Side-chain substitutions in a minibinder against an AfsR/SARP family regulator

An arginine near the end of a target helix, ringed by charged and aromatic binder side chains, is the landmark of this site. The target is an AfsR/SARP family transcriptional regulator from Actinomycetes, possibly a single domain of it, and the binder has 68 residues. All structures and binding outcomes described here come from computation, not from measurement.

Target sequence: MPEWSDNEWVLIEQEQYHQLRLYALEAMARRLTAAGRHGEAVAAALSAVRAEPLRESAHRVLIDAHLAAGNRAAAQRQYEQCRRILLDELGLEPSDTLRRLVPHPTTR

Starting binder: MIDDIDDEDDEIILKLFEKMDDDTAKAYFKNFKKNNPEILEFLYEVVKKEIEKGNPKLIRILILLKEV

Predicted starting complex, target first:
Amino acid sequence: MPEWSDNEWVLIEQEQYHQLRLYALEAMARRLTAAGRHGEAVAAALSAVRAEPLRESAHRVLIDAHLAAGNRAAAQRQYEQCRRILLDELGLEPSDTLRRLVPHPTTR
Amino acid sequence: MIDDIDDEDDEIILKLFEKMDDDTAKAYFKNFKKNNPEILEFLYEVVKKEIEKGNPKLIRILILLKEV
Repeated sequence: MPEWSDNEWVLIEQEQYHQLRLYALEAMARRLTAAGRHGEAVAAALSAVRAEPLRESAHRVLIDAHLAAGNRAAAQRQYEQCRRILLDELGLEPSDTLRRLVPHPTTR
Repeated sequence: MIDDIDDEDDEIILKLFEKMDDDTAKAYFKNFKKNNPEILEFLYEVVKKEIEKGNPKLIRILILLKEV
């Protein structure tokens, strides 16, 4: 039987803590957006973006919160921030799912 | 895997807490209370909803939420 203290599990608990916090913040942002509580939705989504700036799903809930608030300029700025971070850090374009959230010319 | 977060976020979160011992779960709740108290309000809503559906295993988690 292992006599593991909480300190021996710290690295595993920190990873689980980050995952749990991300899930909760994103789920909260979706609920608050649907309830029309836009300032709180933006705050929860911003916390998720700060926790993992390379995670598209966090940017997605933030863009959705801005769009639901009628803040199309803020949504566009957030998409551009996500695009810049993904290109700078990973050399990747955002997914089509994320790109479709903001208006853009539909010319080919 | 965690790719199922879109439609079942509530279920994933509750399973993680169900697997924790009481001291670990309370440590998370205390950190949330200090840094993101809105997460505790969210967890209250989710846990109460699931208890009303007939998931009595979650009564333990509700008690721990009230203790912090």

In the starting model, the arginine is target R31, which forms salt bridges with binder D10 and E45. Binder helix 1 lies along target L20, Y23 and R30, helix 2 faces target E13 and Y17, and helix 3 covers the stretch from target A24 to R31. Each candidate is built from, and compared with, the best design so far, called the baseline.

Candidate 1. N36L changes a binder loop residue that grazes target R21 and L25, and K49R changes a helix 3 lysine close to the like charge of target R31. The candidate scores below the starting design, which remains the baseline. It has no reliable pose. Arginine preserves the potential repulsion and leucine removes a polar group near target R21, but either could be responsible.

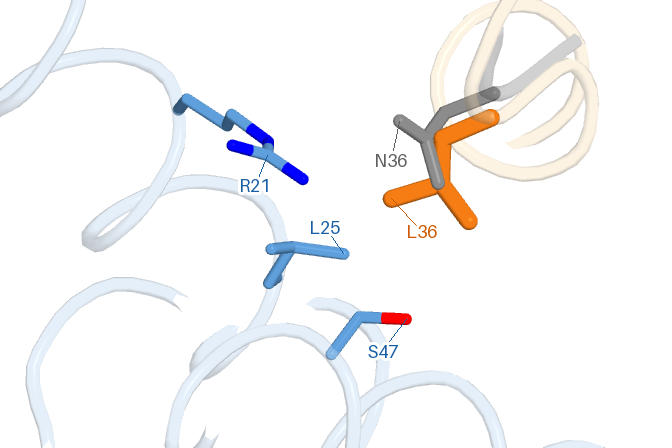
Binder N36L near target R21 and L25, with the old side chain in gray, the new one in orange and target residues in blue. Dashes in these pictures mark polar contacts in a single prediction; the description keeps to bonds found in a majority of the models.

Candidate 2. L16M alters a helix 1 contact with target L20, while N31R replaces a helix 2 asparagine that packs against and hydrogen bonds to target Y17. The pair is expected to help and enters the baseline. M16 reaches target Y23 as well as L20, and binder R31 rests against target Y17 without the hydrogen bond. Binder D6 also gains a salt bridge to target R31. Longer, flexible side chains may fit these surfaces better, though neither is tested alone.

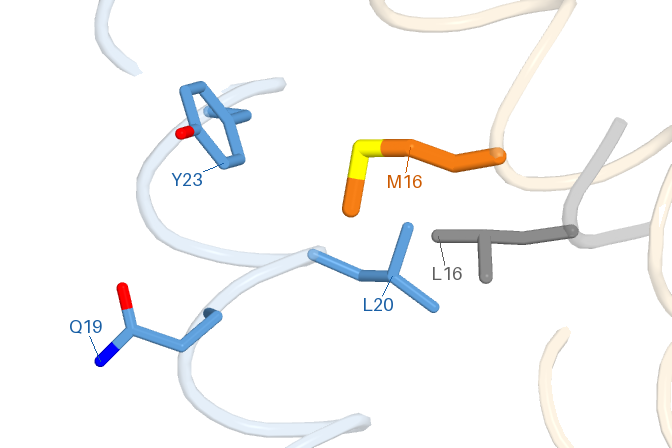
Binder L16M with target Q19, L20 and Y23.

Candidate 3. D10E lengthens the acid paired with target R31, I13F enlarges a residue lightly touching target Y23 and A27, and F32S removes a ring lying against target Y17 and R21. The combination is predicted to be severely damaging and is dropped. The model cannot place the binder with confidence. Lost packing at position 32 and crowding at position 13 are both plausible causes.

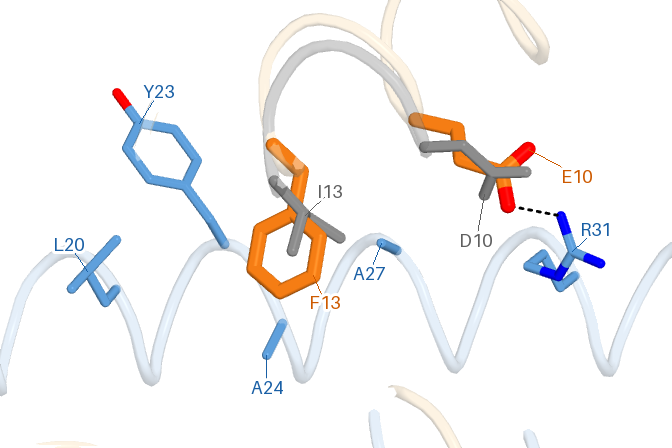
Binder I13F and D10E with target L20, Y23, A24, A27 and R31.

Candidate 4. F32V alone changes the helix 2 phenylalanine that contacts target Y17 and R21. This is a much poorer predicted binder, so F32 stays. No dependable pose emerges. Valine is hydrophobic but short and branched, which suggests that the position needs the reach and flat shape of the phenyl ring.

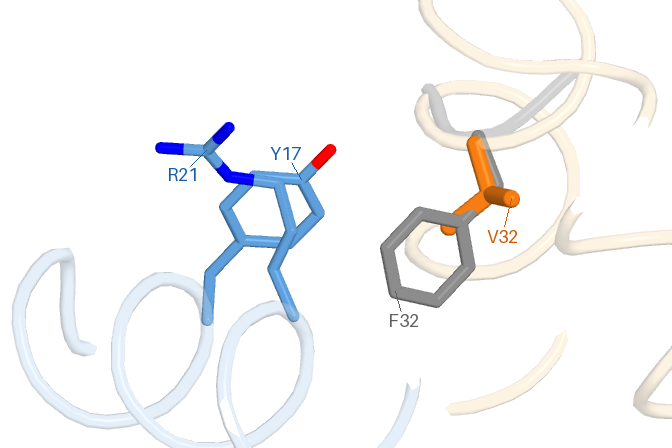
Binder F32V beside target Y17 and R21.

Candidate 5. I12V shortens a helix 1 contact with target Y23. Y28Q replaces a helix 2 tyrosine that hydrogen bonds to target Q16 and packs against Q16, Y17 and L20, and V46I enlarges a helix 3 residue at the fringe of target R31. Together they are expected to enhance affinity, and all are carried forward. Q28 hydrogen bonds to the backbone of target E13 while still touching Y17 and L20, and binder N36 gains a hydrogen bond to target Y17. Contacts at positions 12 and 46 are unchanged. A slimmer residue at 28 may let helix 2 settle better, but its share is unknown.

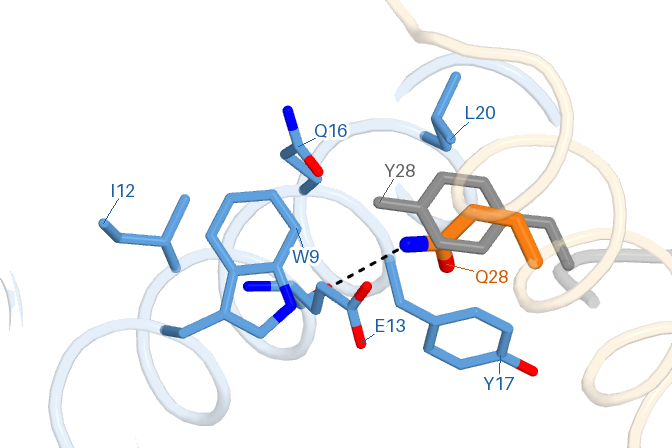
Binder Y28Q among target E13, Q16, Y17 and L20.

Candidate 6. V12W, M20L and R31L change binder residues that touch, respectively, target Y23, target Q16 and L20, and target Y17. The result scores far below the baseline and is set aside. W12 and L31 keep their partners, but binder L20 only brushes the target. Binder D6 loses its backbone hydrogen bond to target R31, I13 leaves target Y23, and F42 leaves target A24. Perhaps the bulky tryptophan displaces neighboring packing, although the other substitutions may contribute.

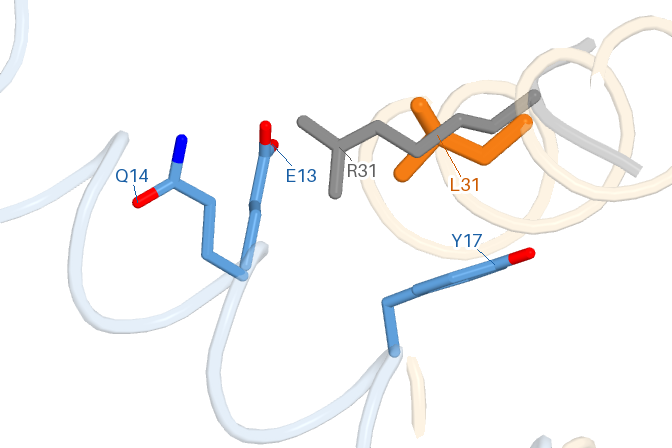
Binder R31L with target E13, Q14 and Y17.

Candidate 7. D9E adds a methylene to a helix 1 acid that touches target A27 and forms a salt bridge with target R30. The substitution is predicted to be advantageous and is retained. E9 now pairs with both target R30 and R31 and packs against Y23 as well as A27. Elsewhere, binder N36 hydrogen bonds to target R21, while binder M20 loses its packing. The extra length probably lets the carboxylate reach the arginines while the carbon chain covers the helix surface.

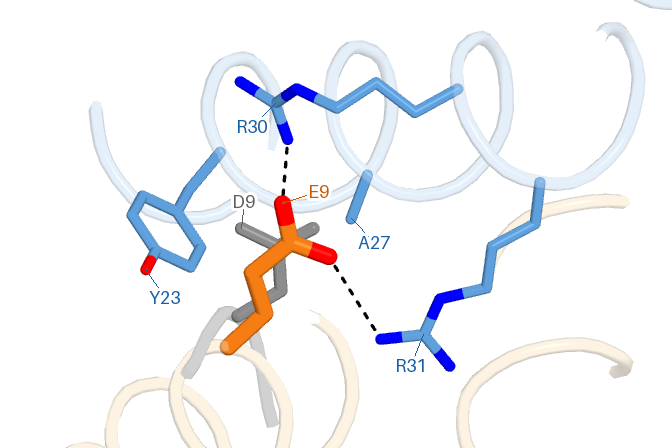
Binder D9E with target Y23, A27, R30 and R31.

Candidate 8. D10R reverses the charge of a residue paired with target R31, and N36R replaces the loop asparagine hydrogen bonded to target R21. They are expected to hurt badly, and neither is kept. The binder's placement becomes uncertain. Each puts a positive charge beside a target arginine, making repulsion a likely explanation.

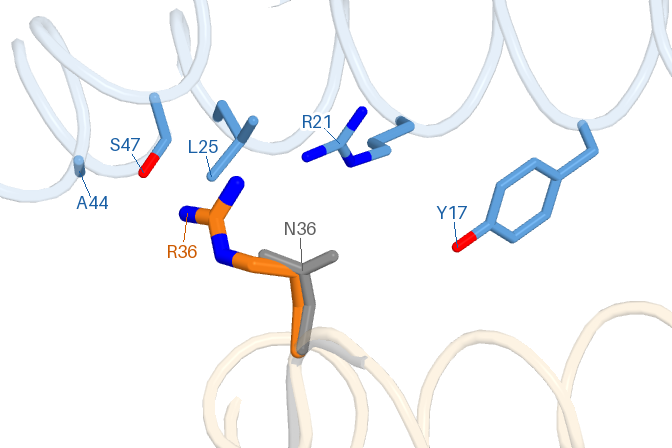
Binder N36R near target Y17, R21 and L25.

Candidate 9. E9W removes the acid that bridges target R30 and R31, and M16I puts a branched residue in place of the methionine on target L20. Predicted affinity falls sharply, leaving the baseline as it is. There is no trustworthy pose to inspect. Tryptophan cannot supply the salt bridges, and isoleucine has less reach than methionine, so both may play a part.

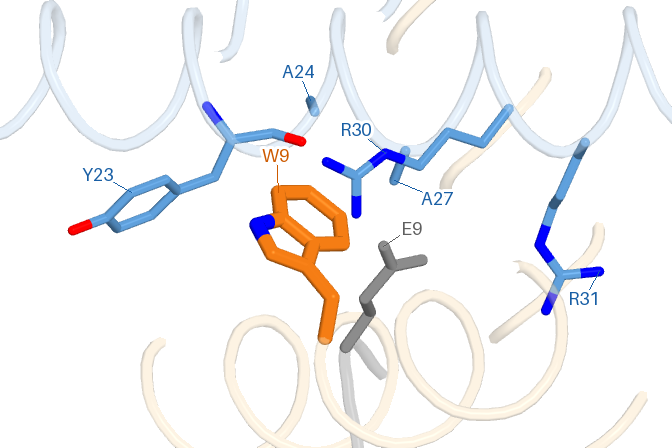
Binder E9W with target Y23, A27, R30 and R31.

Candidate 10. Q28K and N35F alter helix 2 residues that touch target Y17, the second only faintly. This candidate is a poorer predicted binder and goes no further. K28 keeps the Y17 contact and adds a salt bridge to target E13, whereas F35 makes no lasting contact. The new ion pair may be too exposed to contribute much, but the contacts do not explain the decline.

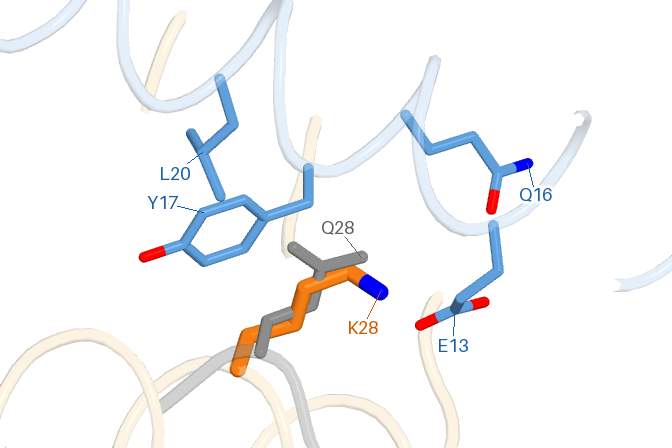
Binder Q28K with target E13, Q16, Y17 and L20.

Candidate 11. V12I restores the original residue against target Y23, and T24R replaces a helix 2 threonine that just reaches target E13. The pair is expected to reduce affinity and is not adopted. I12 still touches target Y23, while R24 packs on target W9 and forms a salt bridge with E13. These additional contacts leave the lower ranking unexplained.

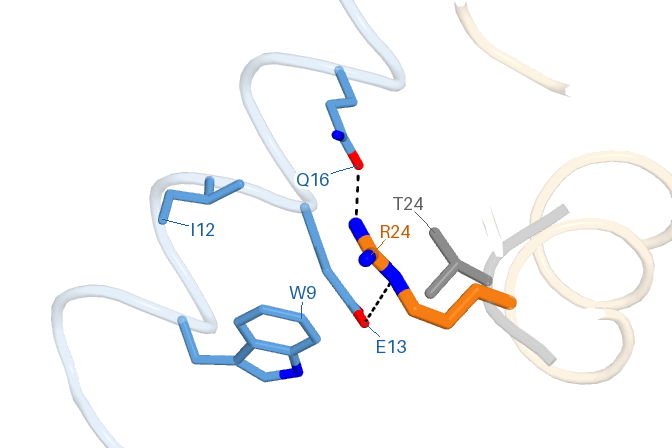
Binder T24R with target W9, I12, E13 and Q16.

Candidate 12. E9K reverses the charge facing target R30 and R31, F17L shrinks a helix 1 contact with target L20, and I39K replaces a helix 3 isoleucine packed against target R21, A24 and L25. The set is predicted to be highly damaging and is discarded. No convincing complex is obtained. Both lysines would sit near target arginines, and K39 would bring charge onto a largely nonpolar patch, so several causes are possible.

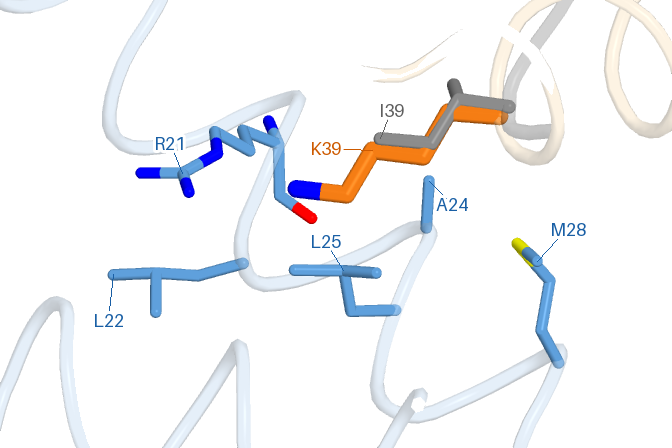
Binder I39K with target R21, A24, L25 and M28.

Candidate 13. D6A removes a loop acid that holds target R31 through packing, a salt bridge and a backbone hydrogen bond. M16L restores leucine against target L20, and R31E reverses the charge of the binder residue on target Y17. The candidate scores well below the baseline, which stands. L16 and E31 keep their partners, but A6 disengages, and binder E9 loses its bridge to target R31. A looser hold on that arginine may explain much of the drop, and E31 could also be repelled by target E13.

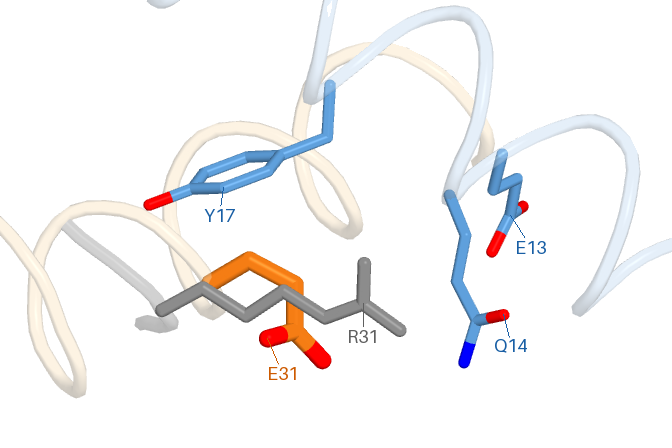
Binder R31E with target E13, Q14 and Y17.

Candidate 14. I2W and D3V change the binder's N-terminal loop, and A27R changes helix 2. None of the old residues makes a steady target contact. The result is a better predicted binder and becomes the baseline. W2 packs against target M28, R31 and L32, V3 touches target A35, and R27 forms a salt bridge with target E13. Binder V3 and I5 make backbone hydrogen bonds to target R31 as D6 lets go, and binder D7 pairs with target R30. Covering additional nonpolar surface is a plausible benefit, though it cannot be separated from the effect of R27.

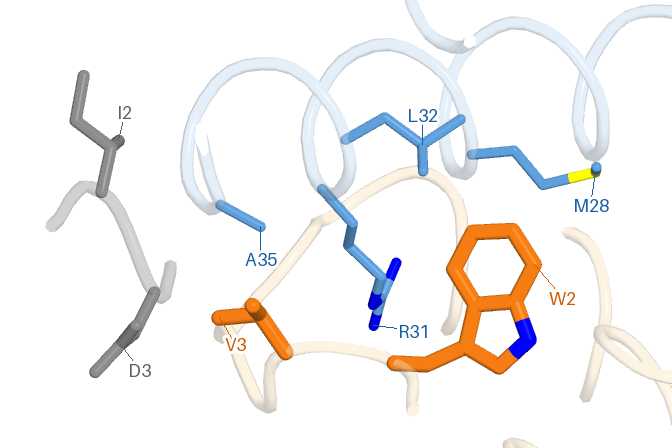
Binder I2W and D3V with target M28, R31, L32 and A35.

Candidate 15. W2F shrinks the ring on target M28, R31 and L32, while F32W enlarges the one on target Y17, L20 and R21. The exchange is expected to reduce affinity greatly and is rejected. The model yields no reliable arrangement. Position 32 may be too confined for tryptophan, and phenylalanine may cover too little at position 2.

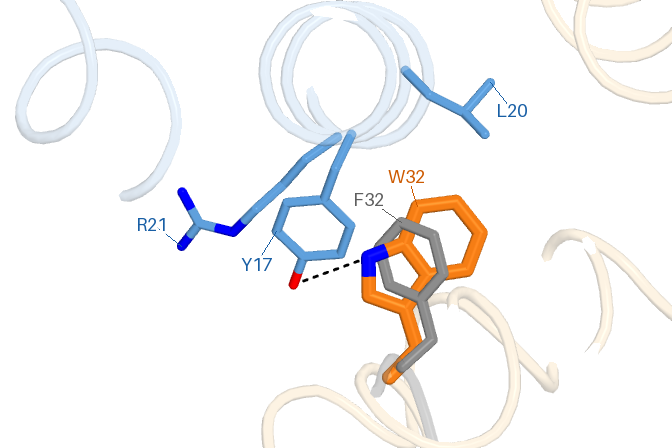
Binder F32W with target Y17, L20 and R21.

Candidate 16. R27E reverses the charge paired with target E13. In helix 3, L43V shortens a contact with target L20, and I46P replaces a residue skimming target R31. This combination is expected to hurt considerably, and the baseline is unchanged. Its pose is unresolved. Repulsion from target E13, lost packing and a helix disrupted by proline are all reasonable suspects.

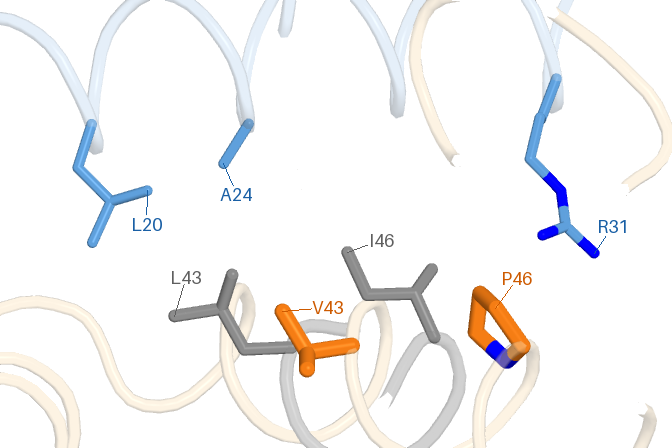
Binder L43V and I46P with target L20, A24 and R31.

Candidate 17. R31M replaces the binder arginine on target Y17, and F32Q replaces the ring that spans target Y17, L20 and R21. The candidate is a far poorer predicted binder and is abandoned. Both new residues touch target Y17, but Q32 misses L20 and R21. Binder M16 and Q28 gain contacts that evidently do not compensate. The loss fits a need for phenylalanine at 32, although M31 may share the blame.

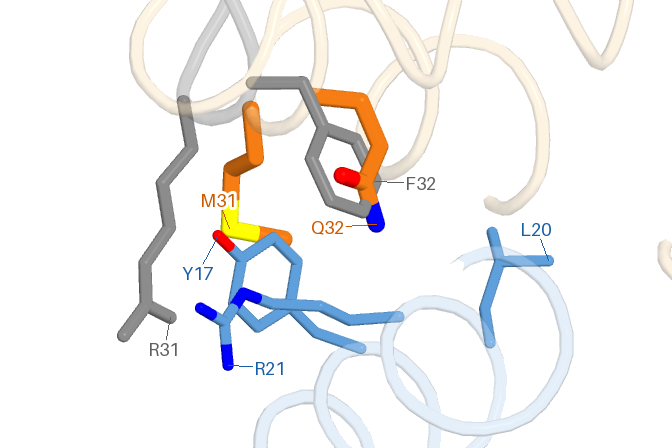
Binder F32Q and R31M with target Y17, L20 and R21.

Candidate 18. N36D puts an acid at a loop position now only loosely touching target Y17 and R21, and F42L shrinks a helix 3 residue lying on target A24, A27, M28 and R31. The pair scores above the baseline and is kept. D36 forms a salt bridge with target R21, and L42 retains the old partners except A24. Charge complementarity at 36 would also fit the poorer candidates carrying leucine or arginine there, but F42L may contribute too.

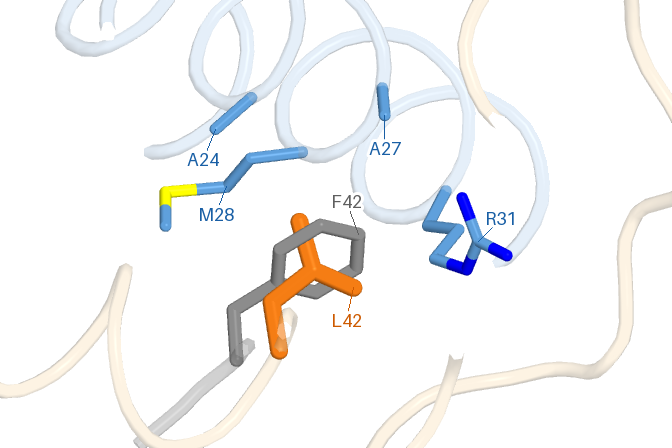
Binder F42L with target A24, A27, M28 and R31.

Candidate 18 is the best design overall, scoring far above the start with a confidently predicted interface. It carries I2W, D3V, D9E, I12V, L16M, A27R, Y28Q, N31R, N36D, F42L and V46I.

Final binder: MWVDIDDEEDEVILKMFEKMDDDTAKRQFKRFKKNDPEILELLYEIVKKEIEKGNPKLIRILILLKEV

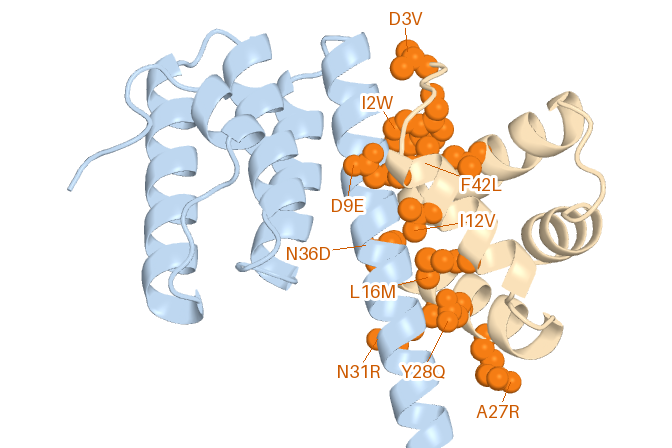
The final complex, with the target in pale blue, the binder in pale orange and side chains that differ from the start as orange spheres.

For this target, the predictions favor a nonpolar core bordered by acids that meet its arginines. Binder I13, M16, F17, F32 and L43 surround target L20, and I39 and L42 cover the surface around target M28. The clearest single-position evidence supports phenylalanine over valine at 32, where candidates with serine, glutamine or tryptophan also fare much worse, and glutamate over aspartate at 9. In the final model, binder E9, D10 and D36 pair with target R30, R31 and R21, respectively.

With support only from combined substitutions, the predictions also favor a large aromatic at binder position 2 and a small hydrophobic residue at 3, in a loop whose backbone hydrogen bonds to target R31. The same holds for valine at 12 against target Y23, glutamine at 28 and arginine at 31 against target Y17, and arginine at 27 opposite target E13. They argue against positive charge at binder positions 9, 10, 36 and 39, against replacing F32, and probably against proline in helix 3. An added salt bridge is no guarantee, since the candidates that reach target E13 from binder position 24 or 28 score below their baseline.